# Tuning an antibody Fv against a cold shock domain-containing protein

The target is a cold shock domain-containing protein from Planctomycetota.

Target sequence: MSNQPVPGDRLNTEGAVKWFDSRKGFGFIVGPNGEDIFVHYSVIQGDGFKALDDGTQVKYEAEFTPKGWRATAVSLSGGATDSSPEVVVRPQHQRTPSR

Starting Fv, numbered sequentially along each chain: VH: QVQLQESGAELVRPGASVKLSCKASGYFSDYDLMNWVKQRPGQGLEWIGNILLYDDNTNYNQKFKDKATLTVDKSSNTAYIQLSSPTSEDSAVYYCTRQEEVLTYWGQGTTLTVSA VL: DIQLTQSPALMSASPGEKVTMTCSASSSGIGFYWYQQKPRSSPKPWIYLASNLVSGVPARFSGSGSGTSYSLTISSMEAEDAATYYCQQINPGRGTFGGGTKLELK

Computed backbone of the complex, before any changes:
């Protein structure tokens, strides 16, 4: 009971990208206890096209909502991101970009 | 193919609250971001705000924070904008949009006229 | 708050002329878009993520820029290009539009 999150709880930590669909602009980070942390592209810091490879380490903040964890800010760990667009991730999920 | 269908033109008296709708032709995803945009006659586009369907999180342009309320009804695939205490300054075309990172899809717009 | 300044507000071009219009943002954002709007029509997506043409947009159009400075270029003006063009910058929790550039056929 005391270990379950409640709405309004927050995370500010690092984790690995589970997958990200760069055309639809959403995906998930693996949380500290294996939870899915929902990521919408509008909270990923940096310019240009957002492409997050599976397993990419990111810093993120998240809030627990009645629906689940939602990221409120995401940045790449240790990487320079503000001047370079990322390449399209390899398509290993059900919603991969077509080319 | 049109993905967003907005409600028909409205004529309202000042102060009479109004609610405009935007129905999606497909099923809303929990991951959709819906926006509303205002355009007064002969004027440019003003972003009003958005709503993230994942958790109904809303963001508003500060100009519209006390004017507009954005909601969504996932069971009917309909997004709404409610305008409180309308005045003639609120007479405009209101667009809804469905935003993805790559593309944005626009409704046809709803003309709202607030009588003098 | 974020401000976008489009320049010029109004311009004219003859068929075949090169057209360039600009959009300056008060700070950098996470996405940048251009829209074309003709009278009595909704805005049409035209260029996404600064430089990518929406399907169906003629190849004479191009977009460039990054950070706070962006441009839209028409390599050779055609009559159908007369329209108002809006830029939009996406930021966390915001989707600001520029004031528009009206492009008229001379």
């Amino acid at each position: 009971m005391s270990n379950q999150p409640v709405p309004g709880d927050r995370l500010n930590t690092e984790g690995a990208v589970k997958w990200f669909d760069s055309r639809k602009g959403f995906g998930f980070i693996v949380g500290p206890n294996g939870e899915d942390i929902f990521v919408h592209y509008s909270v990923i810091q940096g310019d240009g096209f957002k492409a997050l490879d599976d397993g990419t380490q990111v810093k993120y903040e998240a809030e627990f909502t009645p629906k689940g964890w939602r990221a409120t800010a995401v940045s790449l760990s240790g990487g320079a991101t503000d001047s370079s667009p990322e390449v399209v991730v390899r398509p290993q999920h059900q919603r991969t970009p077509s080319r | 193919q049109v993905q967003l269908q907005e409600s028909g033109a409205e004529l309202v008296r000042p102060g009479a609250s109004v609610k405009l709708s935007c129905k999606a032709s497909g099923y809303f995803s929990d991951y959709d971001l819906m926006n509303w945009v205002k355009q007064r006659p002969g004027q440019g586009l003003e972003w009003i705000g958005n709503i993230l369907l994942y958790d109904d999180n809303t963001n508003y342009n500060q100009k519209f924070k006390d004017k507009a309320t954005l909601t969504v009804d996932k069971s009917s695939n309909t997004a709404y904008i409610q305008l409180s205490s309308p005045t003639s300054e609120d007479s405009a075309v209101y667009y809804c949009t469905r935003q993805e990172e790559v593309l944005t899809y626009w409704g046809q717009g709803t003309t709202l006229t607030v009588s003098a | 708050d974020i401000q976008l300044t489009q320049s010029p507000a109004l311009m004219s071009a003859s068929p075949g002329e090169k057209v360039t219009m600009t959009c300056s943002a008060s700070s950098s954002g996470i996405g940048f878009y251009w829209y074309q709007q003709k009278p009595r029509s909704s805005p049409k997506p035209w260029i996404y993520l600064a430089s990518n043409l929406v399907s169906g947009v003629p190849a004479r159009f191009s977009g460039s820029g990054s950070g706070t400075s962006y441009s839209l270029t028409i390599s050779s003006m055609e009559a159908e290009d007369a329209a108002t063009y809006y830029c939009q910058q996406i930021n966390p929790g915001r989707g600001t539009f520029g004031g528009g550039t009206k492009l008229e056929l001379k």

All structures and binding outcomes here are computed predictions, not measurements.

## 1. Heavy-chain Glu100 to Leu

What happens when heavy-chain Glu100, in CDR-H3, trades its charge for a hydrophobic Leu?

Prediction: The variant is expected to be a weaker binder than the starting design, which remains the template. Glu100 lies against target Lys24 and forms a salt bridge with it, whereas Leu finds no lasting partner. Heavy-chain Glu101 picks up a salt bridge to target Arg23, but some packing against target Phe28, Phe38 and Tyr41 disappears. The lost charge pair and packing may both contribute.

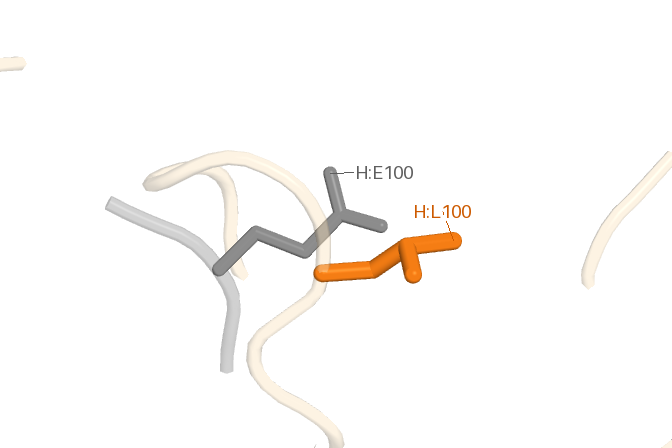
Heavy-chain Glu100 to Leu, with the old binder overlaid on the new pose, the old side chain gray and the new one orange; blue marks target residues, though none is near enough here. Here and below, any dashes link polar atoms that lie close in one sampled model; the text counts only contacts that most of the models share.

## 2. Light-chain Ile30 to Ser and Pro92 to Asn

How does the light chain respond to two polar residues, Ser30 in CDR-L1 and Asn92 in CDR-L3?

Prediction: The modelled interface improves, and this variant becomes the template. Light-chain Ile30 touches target Ser42 and hydrogen-bonds through its backbone to target Lys50. Ser instead bonds to the target backbone at Tyr41, Ser42 and Phe49. Where light-chain Pro92 only grazes target Ser42, Asn makes a backbone-to-backbone hydrogen bond, plausibly helped by the amide hydrogen that proline lacks. Both substitutions seem suited to this loop's exposed backbone, but neither can be credited alone.

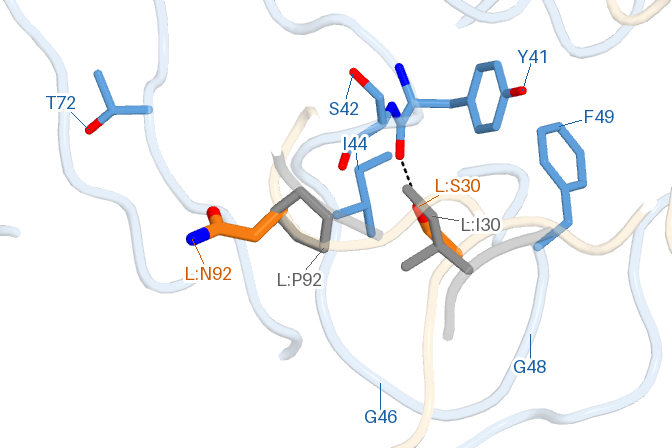
Light-chain Ile30 to Ser and Pro92 to Asn, with target residues including Tyr41, Ser42 and Phe49.

## 3. Heavy-chain Glu100 to Leu

What does heavy-chain Glu100 to Leu do alongside the altered light chain?

Prediction: The variant comes out about level, so the template keeps Glu. In this model Glu100 has already lost its salt bridge to target Lys24, and neither it nor Leu holds a steady contact. The cost of a substitution appears to depend on what the old residue is doing in that particular template.

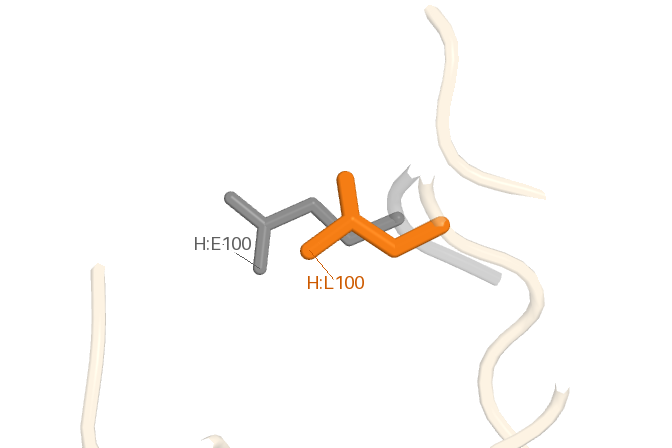
Heavy-chain Glu100 to Leu, with no target residue close enough to draw.

## 4. Heavy-chain Leu33 to Tyr

What follows when heavy-chain Leu33, in CDR-H1, becomes a larger, aromatic Tyr?

Prediction: This variant is predicted to bind more tightly and takes over as the template. Both residues rest against target His40, but a flat ring may suit the histidine better. The pose also shifts: heavy-chain Tyr31 regains target Phe28, while heavy-chain Tyr54 leaves target Phe38 and Arg70 and bonds to the backbone of target Lys67. The benefit may partly reflect this repositioning.

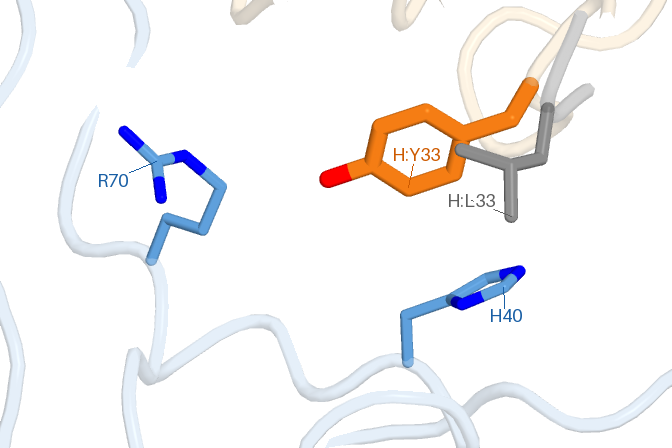
Heavy-chain Leu33 to Tyr, beside target His40 and Arg70.

## 5. Heavy-chain Val102 to Ile

Does the extra carbon of heavy-chain Val102 to Ile matter in CDR-H3?

Prediction: Expected binding is essentially unchanged, and Val stays. Ile preserves the contact with target Arg23 and also reaches target Phe49, but that added touch brings no clear advantage.

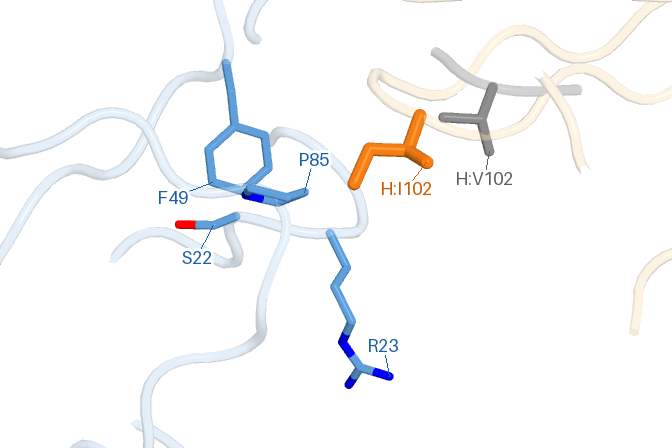
Heavy-chain Val102 to Ile, near target Ser22, Arg23, Phe49 and Pro85.

## 6. Heavy-chain Glu101 to Leu

How does CDR-H3 fare with a nonpolar Leu in place of acidic heavy-chain Glu101?

Prediction: The variant comes out ahead in the prediction and is the new template. Glu101 touches only target Tyr41. Leu nestles among target Ser22, Gly25, Tyr41 and Lys50, and its backbone hydrogen-bonds to that of target Arg23 and Lys24. Despite the nearby positive charges, this spot seems to suit a side chain that can lie against an aromatic ring and lysine's hydrocarbon stem. Elsewhere, heavy-chain Asp32 gains a hydrogen bond to target His40, and heavy-chain Arg98 no longer sits close to the like charge of target Lys24.

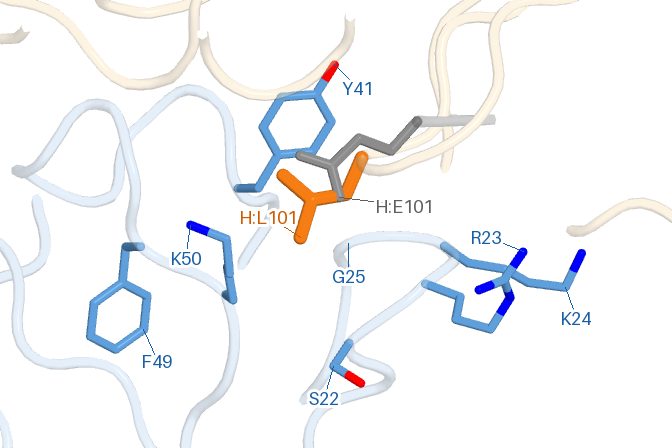
Heavy-chain Glu101 to Leu, among target residues including Arg23, Lys24, Tyr41 and Lys50.

## 7. Heavy-chain Ser29 to Leu

What is the effect of adding hydrophobic bulk to CDR-H1 with heavy-chain Ser29 to Leu?

Prediction: The modelled interface neither improves nor deteriorates, so Ser remains. Ser29 touches target Phe26, while Leu makes no persistent contact. Neighbouring heavy-chain Phe28 now meets target Lys24 and Phe26, which may offset the loss.

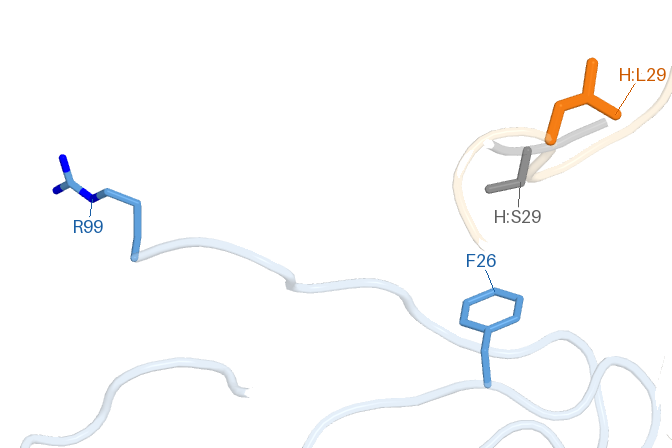
Heavy-chain Ser29 to Leu, with target Phe26 and Arg99.

## 8. Heavy-chain Tyr54 to Phe

What happens in CDR-H2 when heavy-chain Tyr54 to Phe removes a hydroxyl group?

Prediction: The variant is predicted to bind about as tightly as the template, which retains Tyr. Phe still leans on target Lys67 but loses the hydrogen bond to its backbone. That bond therefore looks dispensable when the ring is present.

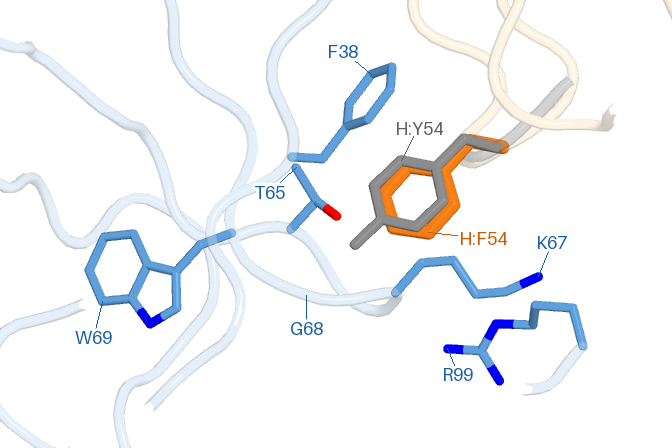
Heavy-chain Tyr54 to Phe, with target residues including Phe38, Lys67 and Trp69.

## 9. Heavy-chain Tyr54 to Gln

What if heavy-chain Tyr54 becomes a flexible, polar Gln?

Prediction: The variant falls far behind in the prediction and is set aside. Gln touches target Phe38 and Lys67, and a hydrogen bond from its own backbone to Lys67 replaces the one made by the Tyr side chain. Heavy-chain Asp32 also loses its bond to target His40. These contacts alone do not explain so large a drop. Since Phe is tolerated here, the likely requirement is a broad, rigid aromatic ring.

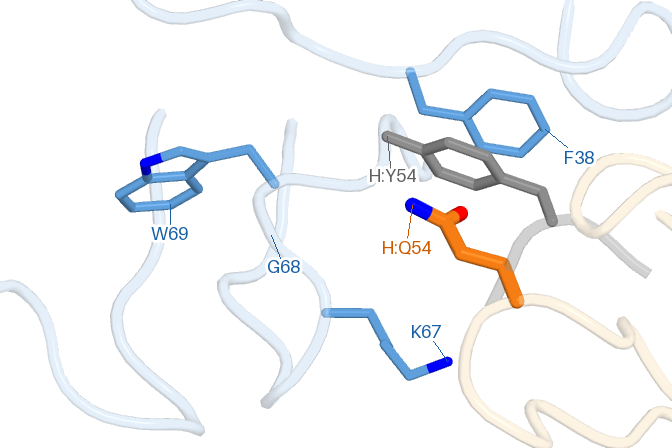
Heavy-chain Tyr54 to Gln, beside target Phe38, Lys67, Gly68 and Trp69.

## 10. Heavy-chain Tyr31 to Ala

How does the complex respond when heavy-chain Tyr31, in CDR-H1, is shortened to Ala?

Prediction: The variant is expected to be a much weaker binder, and the template keeps Tyr. Tyr31 spans an aromatic patch formed by target Phe26, Phe28 and Phe38. Of these, Ala reaches only Phe26, although its backbone bonds to target His40. The pose shifts, and heavy-chain Asp32 and Tyr54 lose their hydrogen bonds to the target. New contacts from CDR-H3 and CDR-L3 do not compensate, suggesting that the ring anchors the binder on this patch.

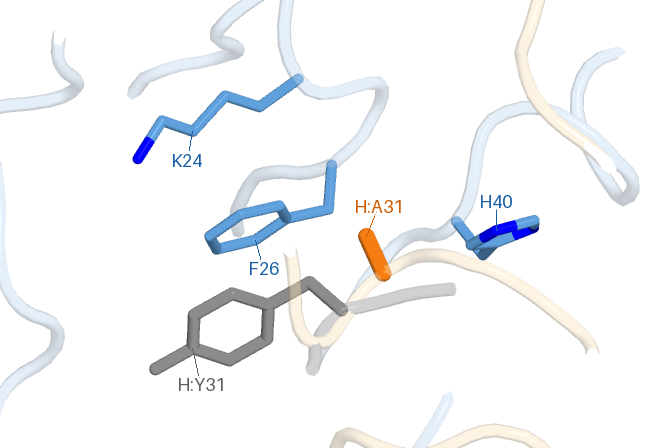
Heavy-chain Tyr31 to Ala, with the old binder overlaid on the new pose near target Lys24, Phe26 and His40.

## 11. Heavy-chain Ser29 to Asp and Val102 to Ile

What comes of combining an acidic Asp29 with a slightly larger Ile102 in the heavy chain?

Prediction: The pair comes out roughly even with the template, and neither substitution is carried forward. Asp29 keeps the contact with target Phe26 and adds a salt bridge to target Lys24, while Ile102 again reaches target Phe49. Heavy-chain Glu100, which pairs with that lysine in the current template, loses its bridge. One charge pair may simply replace another.

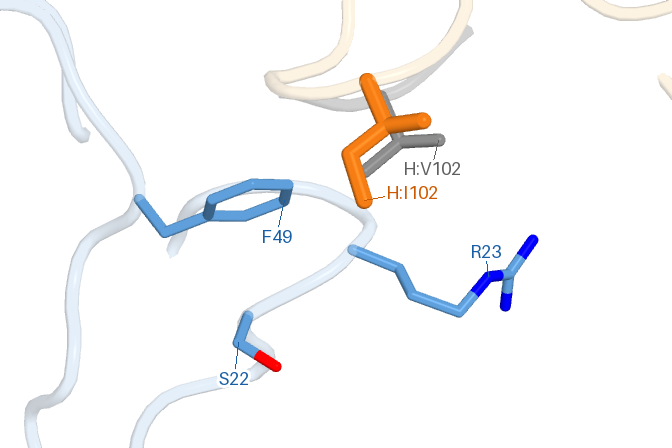
Heavy-chain Val102 to Ile, near target Ser22, Arg23 and Phe49.

## 12. Heavy-chain Ser29 to Asp

What does heavy-chain Ser29 to Asp do by itself?

Prediction: Computed binding stays about the same, so the template stands. Asp touches target Phe26 as Ser does, and forms salt bridges with target Lys24 and Arg95. Once more heavy-chain Glu100 loses its bridge to target Lys24, consistent with the two acids competing for one partner.

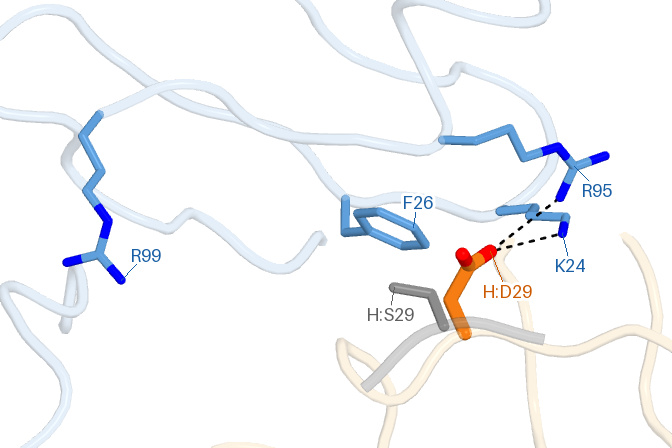
Heavy-chain Ser29 to Asp, with target Lys24, Phe26, Arg95 and Arg99.

## 13. Heavy-chain Asp32 to Tyr

How does CDR-H1 take another aromatic ring, through heavy-chain Asp32 to Tyr?

Prediction: The variant is expected to be a comparable binder, and Asp is retained. The hydrogen bond to target His40 disappears, and Tyr finds no stable contact. A few other interactions with target Lys24 and Phe26 also lapse. The contacts do not explain why these losses cost so little.

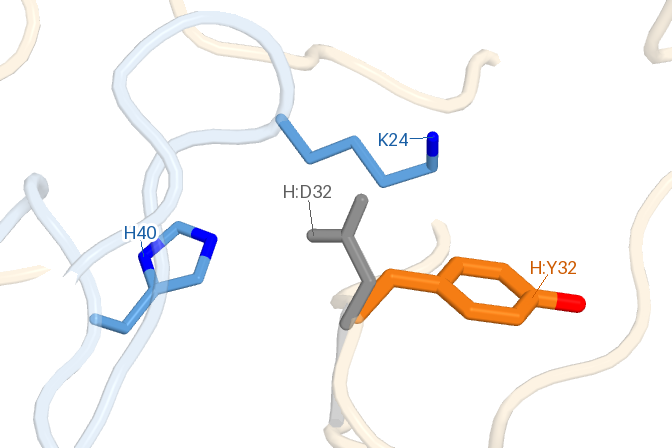
Heavy-chain Asp32 to Tyr, near target Lys24 and His40.

## 14. Light-chain Leu49 to Gln

What changes when light-chain Leu49, in CDR-L2, becomes a polar Gln?

Prediction: The modelled interface holds steady overall, and Leu stays in the template. Leu lies against target Lys50, whereas Gln lies against target Phe49. Heavy-chain Leu101 loses its contact with target Ser22 and its backbone bond to target Lys24, without evident penalty. Either side chain seems acceptable here.

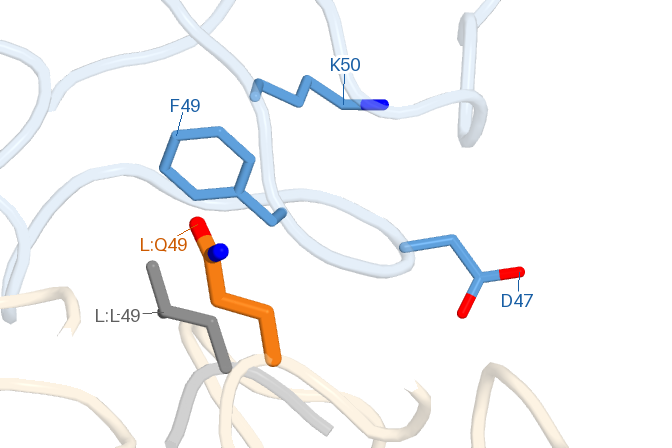
Light-chain Leu49 to Gln, beside target Asp47, Phe49 and Lys50.

## 15. Heavy-chain Tyr27 to Glu

What results from exchanging a ring for a negative charge in CDR-H1, with heavy-chain Tyr27 to Glu?

Prediction: There is no clear change in predicted binding, so Tyr is kept. Tyr27 rests against target Lys24, while Glu only brushes it and forms no salt bridge. Placing opposite charges near each other does not ensure that they pair.

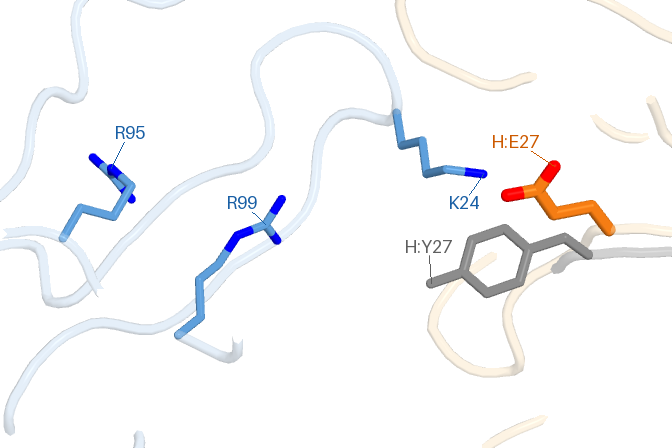
Heavy-chain Tyr27 to Glu, with target Lys24, Arg95 and Arg99.

## The resulting design and what the predictions favor

The best design is variant 6, which carries light-chain Ile30 to Ser and Pro92 to Asn with heavy-chain Leu33 to Tyr and Glu101 to Leu. It is predicted to bind far more tightly than the starting Fv, and its interface is modelled with confidence.

Its sequence: VH: QVQLQESGAELVRPGASVKLSCKASGYFSDYDYMNWVKQRPGQGLEWIGNILLYDDNTNYNQKFKDKATLTVDKSSNTAYIQLSSPTSEDSAVYYCTRQELVLTYWGQGTTLTVSA VL: DIQLTQSPALMSASPGEKVTMTCSASSSGSGFYWYQQKPRSSPKPWIYLASNLVSGVPARFSGSGSGTSYSLTISSMEAEDAATYYCQQINNGRGTFGGGTKLELK

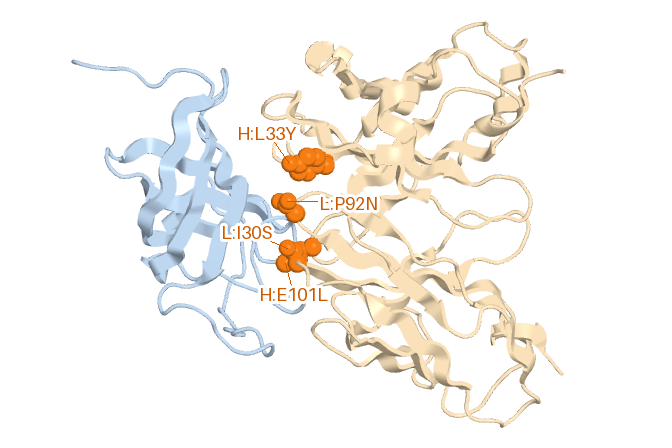
The whole final complex, with the target pale blue, the binder pale orange and side chains that differ from the start as orange spheres.

On the heavy chain, the predictions favor aromatic rings at three positions: Tyr31 across target Phe26, Phe28 and Phe38, Tyr33 against target His40, and Tyr or Phe at 54 against target Lys67. They also prefer a hydrophobic Leu at heavy-chain 101, next to target Tyr41 and Lys50, with its backbone bonded to target Arg23 and Lys24. On the light chain they favor Ser30 and Asn92, tested only together, which hydrogen-bond to the target backbone around Ser42.

The substitutions most clearly disfavored are those that remove the ring at heavy-chain 31 or 54. Heavy-chain Glu100 is also worth keeping, since Leu is neutral at best. Extra bulk at heavy-chain 29, 32 or 102 and extra acids near target Lys24 bring no predicted gain.